# Changing a nanobody against the BRCT domain of Mesoplasma florum DNA ligase

Target, the BRCT domain of Mesoplasma florum DNA ligase: NTESTISEKSFVITGTLSESRDYFKDIIELNNGKVIGSVSKKTDYVLAGENAGSKLTKAEELNVKVINEEEFFAILKGE

Starting nanobody, numbered sequentially along the chain: QVQLQESGGGLVQSGGSLRLSCAASRNILLFREIGWYRQAPGNQRELVASINYLGRTNYVDSVKGRFTISRDIAENTVYLQMNSLNPEDTAVYYCKGRDISARDRGDYWGKGTQVTVSS

The two are predicted to dock like this:
Amino acid sequence: NTESTISEKSFVITGTLSESRDYFKDIIELNNGKVIGSVSKKTDYVLAGENAGSKLTKAEELNVKVINEEEFFAILKGE
Amino acid sequence: QVQLQESGGGLVQSGGSLRLSCAASRNILLFREIGWYRQAPGNQRELVASINYLGRTNYVDSVKGRFTISRDIAENTVYLQMNSLNPEDTAVYYCKGRDISARDRGDYWGKGTQVTVSS
């Protein structure tokens, strides 16, 4: 009865995470989110792991919200 | 608090069928894996079947072809259909969920439901 907290939200994934990029992509898509390749002003989140590169810099330049893995799961769980 | 609640256990004659349900208090897609485990008196708890977040299933050899794990995402429920039961299937059956997040998250266990198969 509760819709996903990330429904229709767009994510760019960058850097090294605790699991594969595909694992996070699958979770996002199963919960009705979207994974996109480039950061734009319309991007809802950048999910940033370790050693994030130019996409993190772009997110900061465009004031796109940057979250780490812990924050991602907190959002997903509605916490 | 995340909770898992099993139901559907009972007494059944050999050759019979039962369907167990595991109702979750959280969206079941927030579990990387949900599984059924069983424990007979004097034995260790053992995996029976599991279903992961992608819907992929695993079964132990002793139940392949007889048991089917499935899920209903809208109802936040995982099922275990048990057919062709025999007395060796007698056990308390537990539902276990593993959190979708990184590997250091704890497991969640239900309180169990008794399945007794008479000869």
């Amino acid at each position: 009865n509760t819709e996903s907290t990330i429904s229709e939200k767009s994510f760019v994934i960058t850097g090294t995470l605790s699991e594969s990029r595909d694992y996070f992509k699958d979770i996002i898509e199963l919960n009705n989110g979207k994974v996109i390749g480039s950061v734009s002003k319309k991007t809802d989140y950048v999910l940033a792991g370790e050693n994030a590169g130019s996409k993190l810099t772009k997110a900061e330049e465009l004031n796109v919200k940057v979250i780490n893995e812990e924050e991602f799961f907190a959002i997903l769980k509605g916490e | 608090q995340v909770q898992l609640q099993e139901s559907g256990g009972g007494l059944v004659q050999s050759g019979g069928s039962l369907r167990l349900s595991c109702a979750a208090s959280r969206n079941i897609l927030l579990f990387r894996e949900i599984g059924w485990y069983r424990q007979a008196p004097g034995n260790q708890r053992e995996l029976v079947a599991s279903i992961n977040y992608l819907g992929r299933t695993n079964y132990v050899d002793s139940v392949k072809g007889r048991f089917t794990i499935s899920r209903d995402i809208a109802e936040n429920t995982v099922y275990l259909q048990m057919n062709s039961l025999n007395p060796e299937d007698t056990a308390v059956y537990y539902c276990k969920g593993r959190d979708i997040s990184a590997r250091d998250r704890g497991d969640y266990w239900g309180k169990g439901t008794q399945v007794t198969v008479s000869s």

All structures here are computer models, and every effect on binding is predicted from them rather than measured.

## R to I at position 26

Let's talk about R to I at position 26, in CDR1. It is predicted to hurt binding. The binder's R26 lies near the target's K77, another positive charge, while I26 makes no lasting contact. Removing a repulsion would normally help, so these contacts don't explain the result. The starting design remains the template, the best design so far.

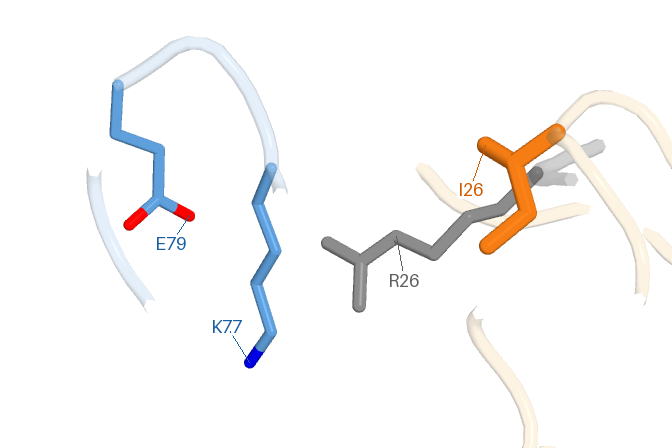
R to I at position 26 near target K77 and E79, with the old side chain gray, the new one orange and target residues blue. The close-ups each come from a single predicted structure, whose polar contacts are dashed; a bond that most other predictions lack is treated as absent in the text.

## A to P at position 102

Relative to the template, A to P at position 102 makes a better predicted binder. In CDR3, A102 only grazes the target's S18, E69 and F73, whereas P102 rests against E19, Y23 and F73. Proline's ring probably suits these aromatic neighbors and may also stiffen the loop. This mutant becomes the template.

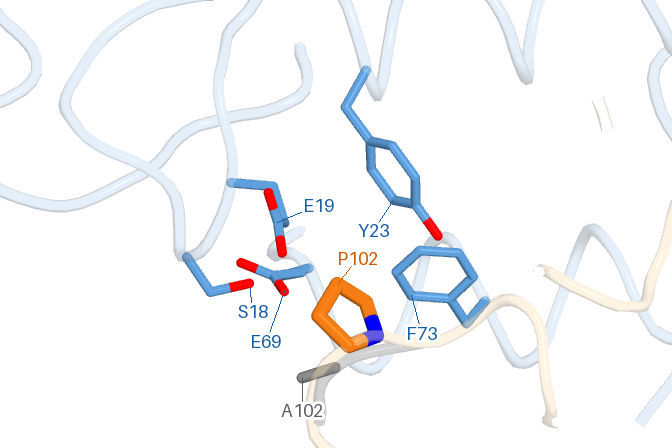
A to P at position 102, with target S18, E19, Y23, E69 and F73.

## R to P at position 103 and D to G at position 104

Between the template and this double CDR3 mutant, the better predicted binder is the template. R103 lies against the target's S18, but P103 only brushes E19, and G104 gives up D104's salt bridge to target K77. Binder S101 gains a hydrogen bond to K77, while P102 loses its packing against E19 and Y23. Either change could be responsible, and neither is kept.

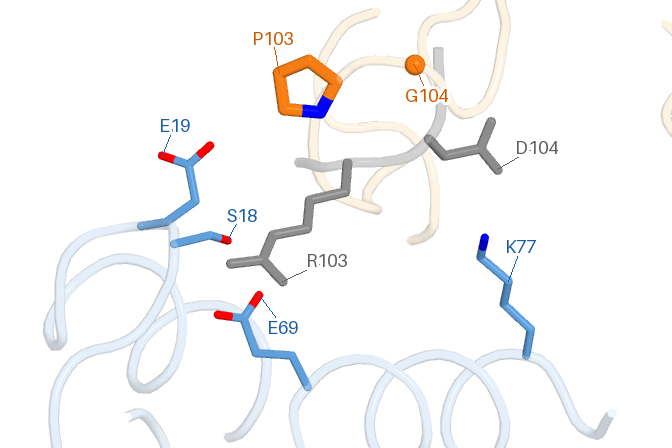
R to P at position 103 and D to G at position 104, with target S18, E19, E69 and K77.

## D to E at position 99

Computed for D to E at position 99: weaker binding. Both acids form a salt bridge from CDR3 to the target's K77, and the mutant even adds a hydrogen bond from binder N27 to target N31. The contacts show no obvious cost, though the longer side chain may fit less comfortably. D99 stays.

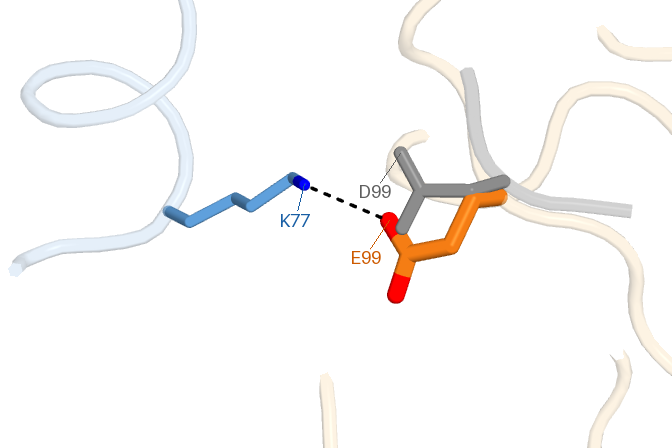
D to E at position 99, with target K77.

## R to N at position 103

Next comes R to N at position 103, which leaves predicted binding about the same. R103 leans on the target's S18, while the shorter N103 just skims S18 and E69. Arginine's contact here seems to contribute little. The template is unchanged.

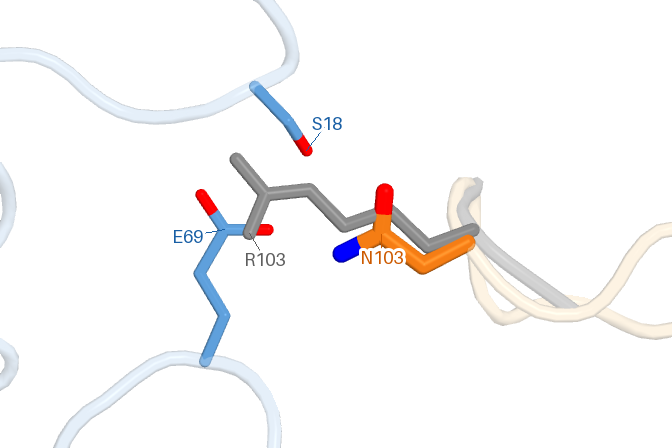
R to N at position 103, with target S18 and E69.

## S to I at position 101

Compared with the template, S to I at position 101 gives a poorer predicted binder. In CDR3, S101 sits against the target's F73, and I101 reaches K77 as well. More contact need not mean a better fit: a branched, greasy group may be awkward beside that charged lysine. The change is dropped.

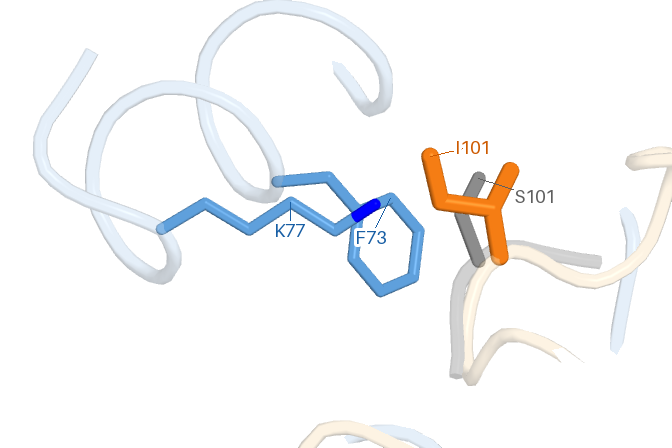
S to I at position 101, with target F73 and K77.

## L to I at position 30

Of the template and the mutant with L to I at position 30, the template is predicted to bind far better. The binder's L30, in CDR1, nestles against target L76 and K77, but I30 keeps only K77. Elsewhere, binder R26 trades its closeness to K77's charge for a hydrogen bond to that residue's backbone, and binder N27 and L29 pick up target N31. Isoleucine branches nearer the backbone, which may cost it the reach to L76. Leucine stays.

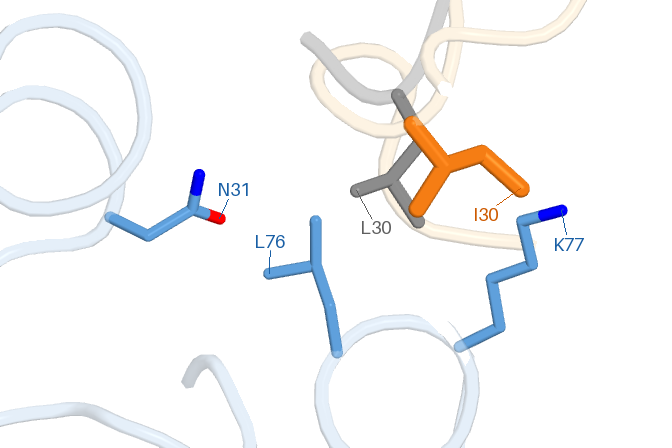
L to I at position 30, with target N31, L76 and K77.

## I to H at position 100 and S to D at position 101

Computed for this pair of CDR3 changes: weaker binding. I100 packs against the target's I27 and F73 and hydrogen-bonds to Y23 through its backbone. H100 still touches all three, and D101 adds a salt bridge to K77. Binder N27 and R103 gain contacts, but binder L30 loses K77, and P102 loses E19 and Y23. This mutant alone cannot separate the two changes, and it is set aside.

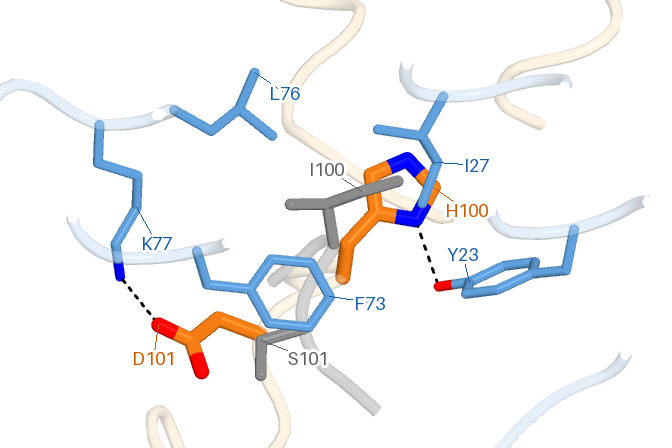
I to H at position 100 and S to D at position 101, with target Y23, I27, F73, L76 and K77.

## S to R at position 101

Consider S to R at position 101. It is predicted to hurt binding badly. R101 keeps serine's contact with the target's F73 and forms a salt bridge to E79, but it also presses a positive charge against K77. Repulsion and bulk probably outweigh the new bridge. The template keeps S101.

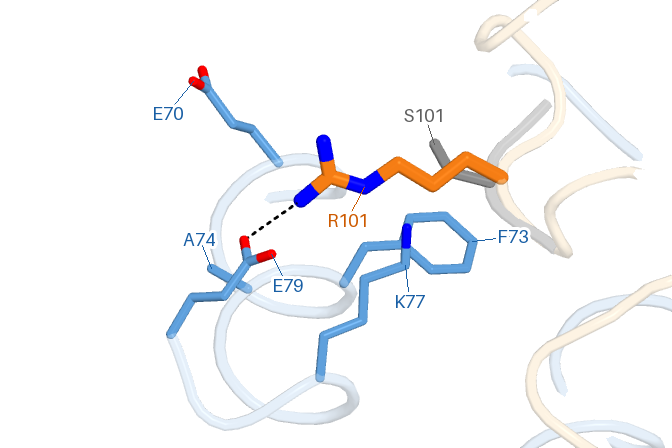
S to R at position 101, with target E70, F73, A74, K77 and E79.

## L to H at position 29 and D to L at position 104

Relative to the template, these two changes make a roughly equivalent predicted binder. In CDR1, L29 grazes the target's L30 and N31, while H29 settles against that leucine. In CDR3, L104 replaces D104's salt bridge to target K77 with a glancing touch. The effects may both be small, or they may cancel. The template stands.

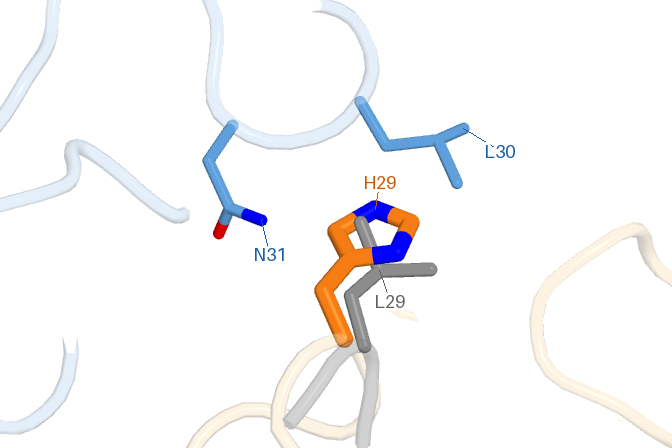
L to H at position 29, with target L30 and N31.

## S to D at position 101

Between the template and the mutant with S to D at position 101, the better predicted binder is the mutant. D101 still rests on the target's F73, and binder R103 gains packing against E70. The acid lies near the target's like-charged E69, so simple attraction is not the explanation, though it may help position the loop. Its success alone suggests that H100 was the liability in the earlier pair. D101 joins P102 in the template.

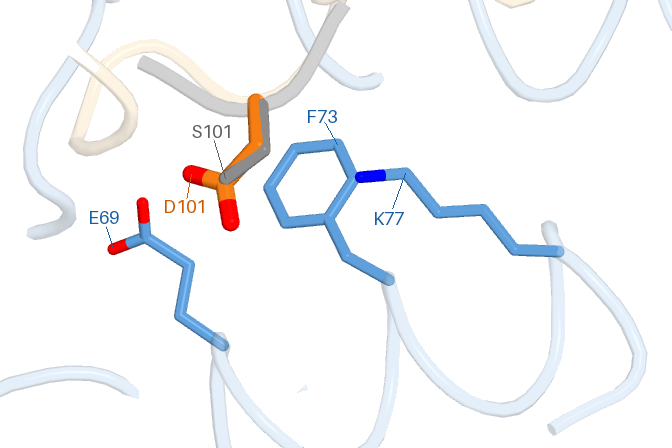
S to D at position 101, with target E69, F73 and K77.

## Y to F at position 53 and D to L at position 104

Computed for these two changes: tighter binding. In CDR2, Y53 packs against the target's Y23 and L30, and F53 adds D26 and I27. Shedding the hydroxyl may let the ring sit more snugly on this largely nonpolar helix face. D104 has no stable contact in the current template, and L104 only brushes target K77. The contacts point to F53, but neither change is tested alone. Both carry forward.

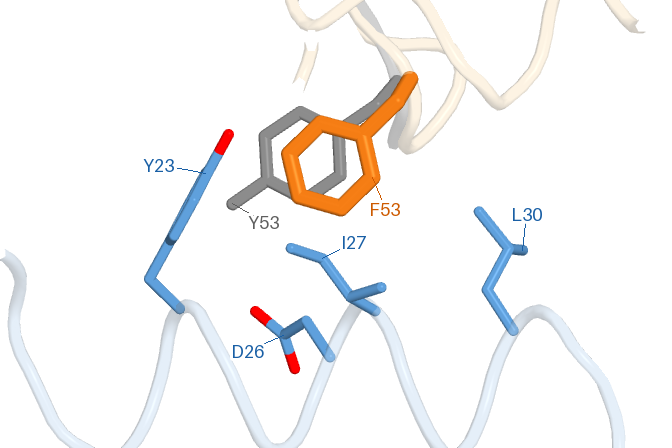
Y to F at position 53, with target Y23, D26, I27 and L30.

## L to Y at position 54

Now take L to Y at position 54, in CDR2. It is predicted to hurt binding. L54 lies against the target's D26, and Y54 adds a hydrogen bond to it plus packing against target L30. Those gains don't account for a weaker result. L54 stays.

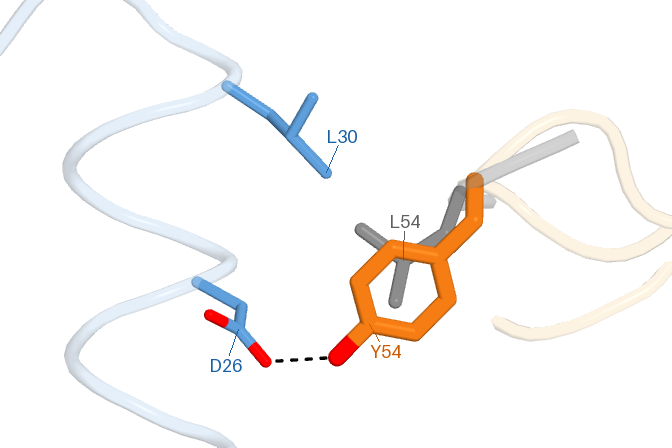
L to Y at position 54, with target D26 and L30.

## D to T at position 101 and L to Y at position 104

Relative to the template, this double mutant is a far poorer predicted binder. Beforehand, D101 rests on the target's F73 and L104 skims K77. The mutant cannot be placed reliably on the target, so its contacts are unknown and the blame cannot be divided. Both changes are dropped.

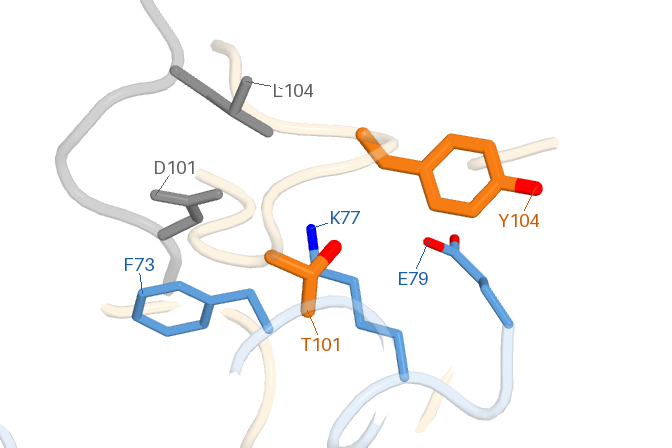
D to T at position 101 and L to Y at position 104, laid onto the template's pose, with target F73, K77 and E79.

## F to W at position 53 and D to M at position 101

Of the template and this mutant, the template is by far the better predicted binder. F53 covers the target's Y23, D26, I27 and L30, and D101 touches F73, but the mutant has no trustworthy binding position. Both replacements are larger, so crowding at either site is plausible. Neither is kept.

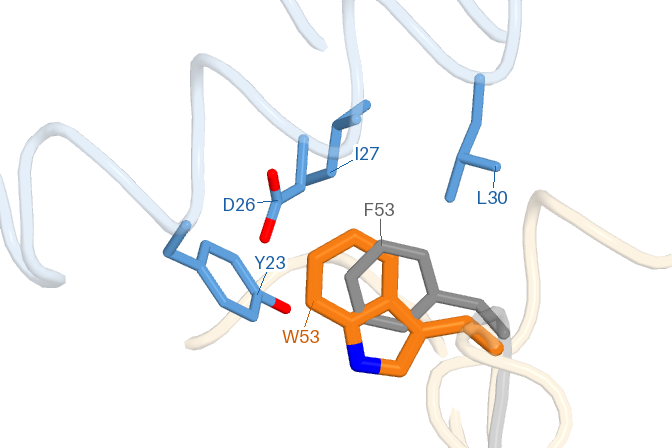
F to W at position 53, with target Y23, D26, I27 and L30.

## D to Q at position 99

Computed for D to Q at position 99: much weaker binding. Neutral Q99 loses the salt bridge to the target's K77 and finds no steady partner. The binder shifts, and its R26 leaves K77 too. Together with the milder loss for glutamate, this suggests that both the charge and the length of aspartate matter. D99 stays.

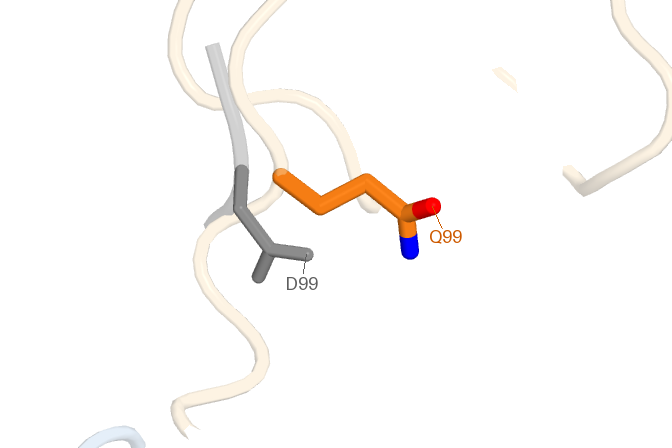
D to Q at position 99, with the old binder laid onto the new pose and no target residue close enough to draw.

## R to Y at position 32

Let's turn to R to Y at position 32, in CDR1. It is predicted to hurt binding severely. R32 forms a salt bridge with the target's E19 and lies against Y23, while Y32 holds neither. Binder F31 takes over target L76 and K77 from binder L30, R26 moves away from K77, and P102 meets target F24. This rearrangement suggests that R32 anchors the binder, and it is retained.

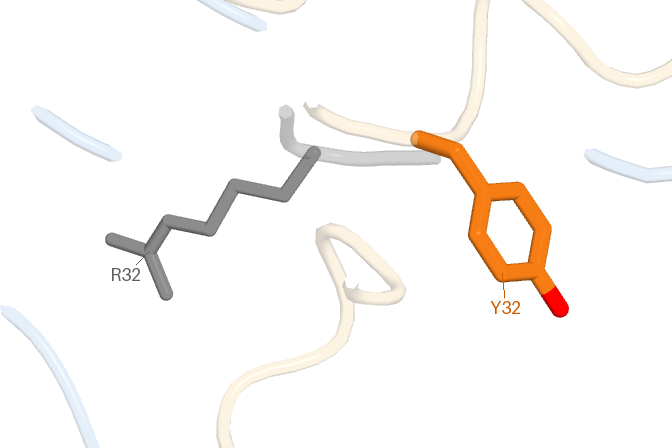
R to Y at position 32, with the old binder laid onto the new pose and no target residue close enough to draw.

## F to I at position 53

Compared with the template, F to I at position 53 gives a poorer predicted binder. F53 spans the target's Y23, D26, I27 and L30, whereas I53 reaches only L30. Being nonpolar is apparently not enough without the ring's breadth. F53 stays.

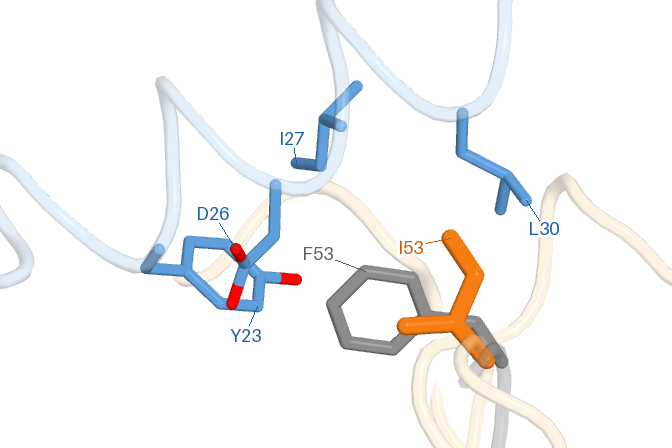
F to I at position 53, with target Y23, D26, I27 and L30.

## The final design and what the target wants

The best design overall carries Y to F at position 53, S to D at position 101, A to P at position 102 and D to L at position 104. It is predicted to bind far better than the start, with a confidently modelled interface.

Final sequence: QVQLQESGGGLVQSGGSLRLSCAASRNILLFREIGWYRQAPGNQRELVASINFLGRTNYVDSVKGRFTISRDIAENTVYLQMNSLNPEDTAVYYCKGRDIDPRLRGDYWGKGTQVTVSS

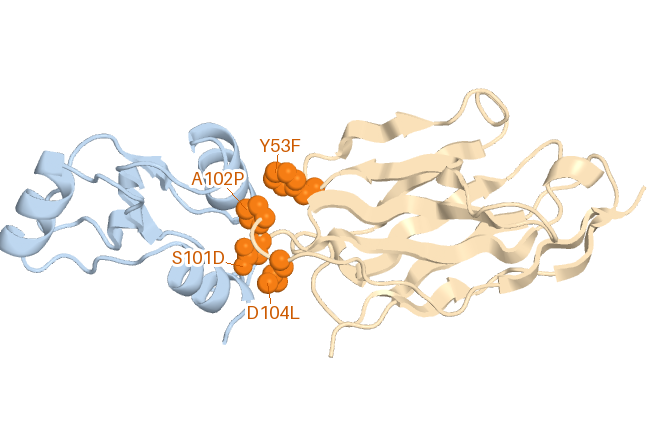
The whole final complex, with the target pale blue, the binder pale orange and side chains that differ from the start as orange spheres.

The predictions favor a binder that covers the target's helical surface around Y23, I27, L30, F73 and L76 with well-fitted nonpolar groups. On the binder, that means leucine at 30, phenylalanine at 53, isoleucine at 100 and proline at 102, with leucine at 54 alongside target D26.

They also favor two charged anchors: binder R32 for target E19, and binder D99 for target K77. Aspartate is the preferred residue tried at binder position 101, against target F73. Arginine is preferred to isoleucine at 26, perhaps because it can reach target E79, as it does in the final model. Binder positions 29, 103 and 104 appear more forgiving, although the evidence at 29 and 104 comes only from paired changes.

The predictions argue against neutralizing either anchor, lengthening D99, putting isoleucine at binder position 30 or 53, and placing a bulky or positive side chain at 101. Extra contacts alone are a poor guide, since several mutants gain them and are still predicted to bind less well.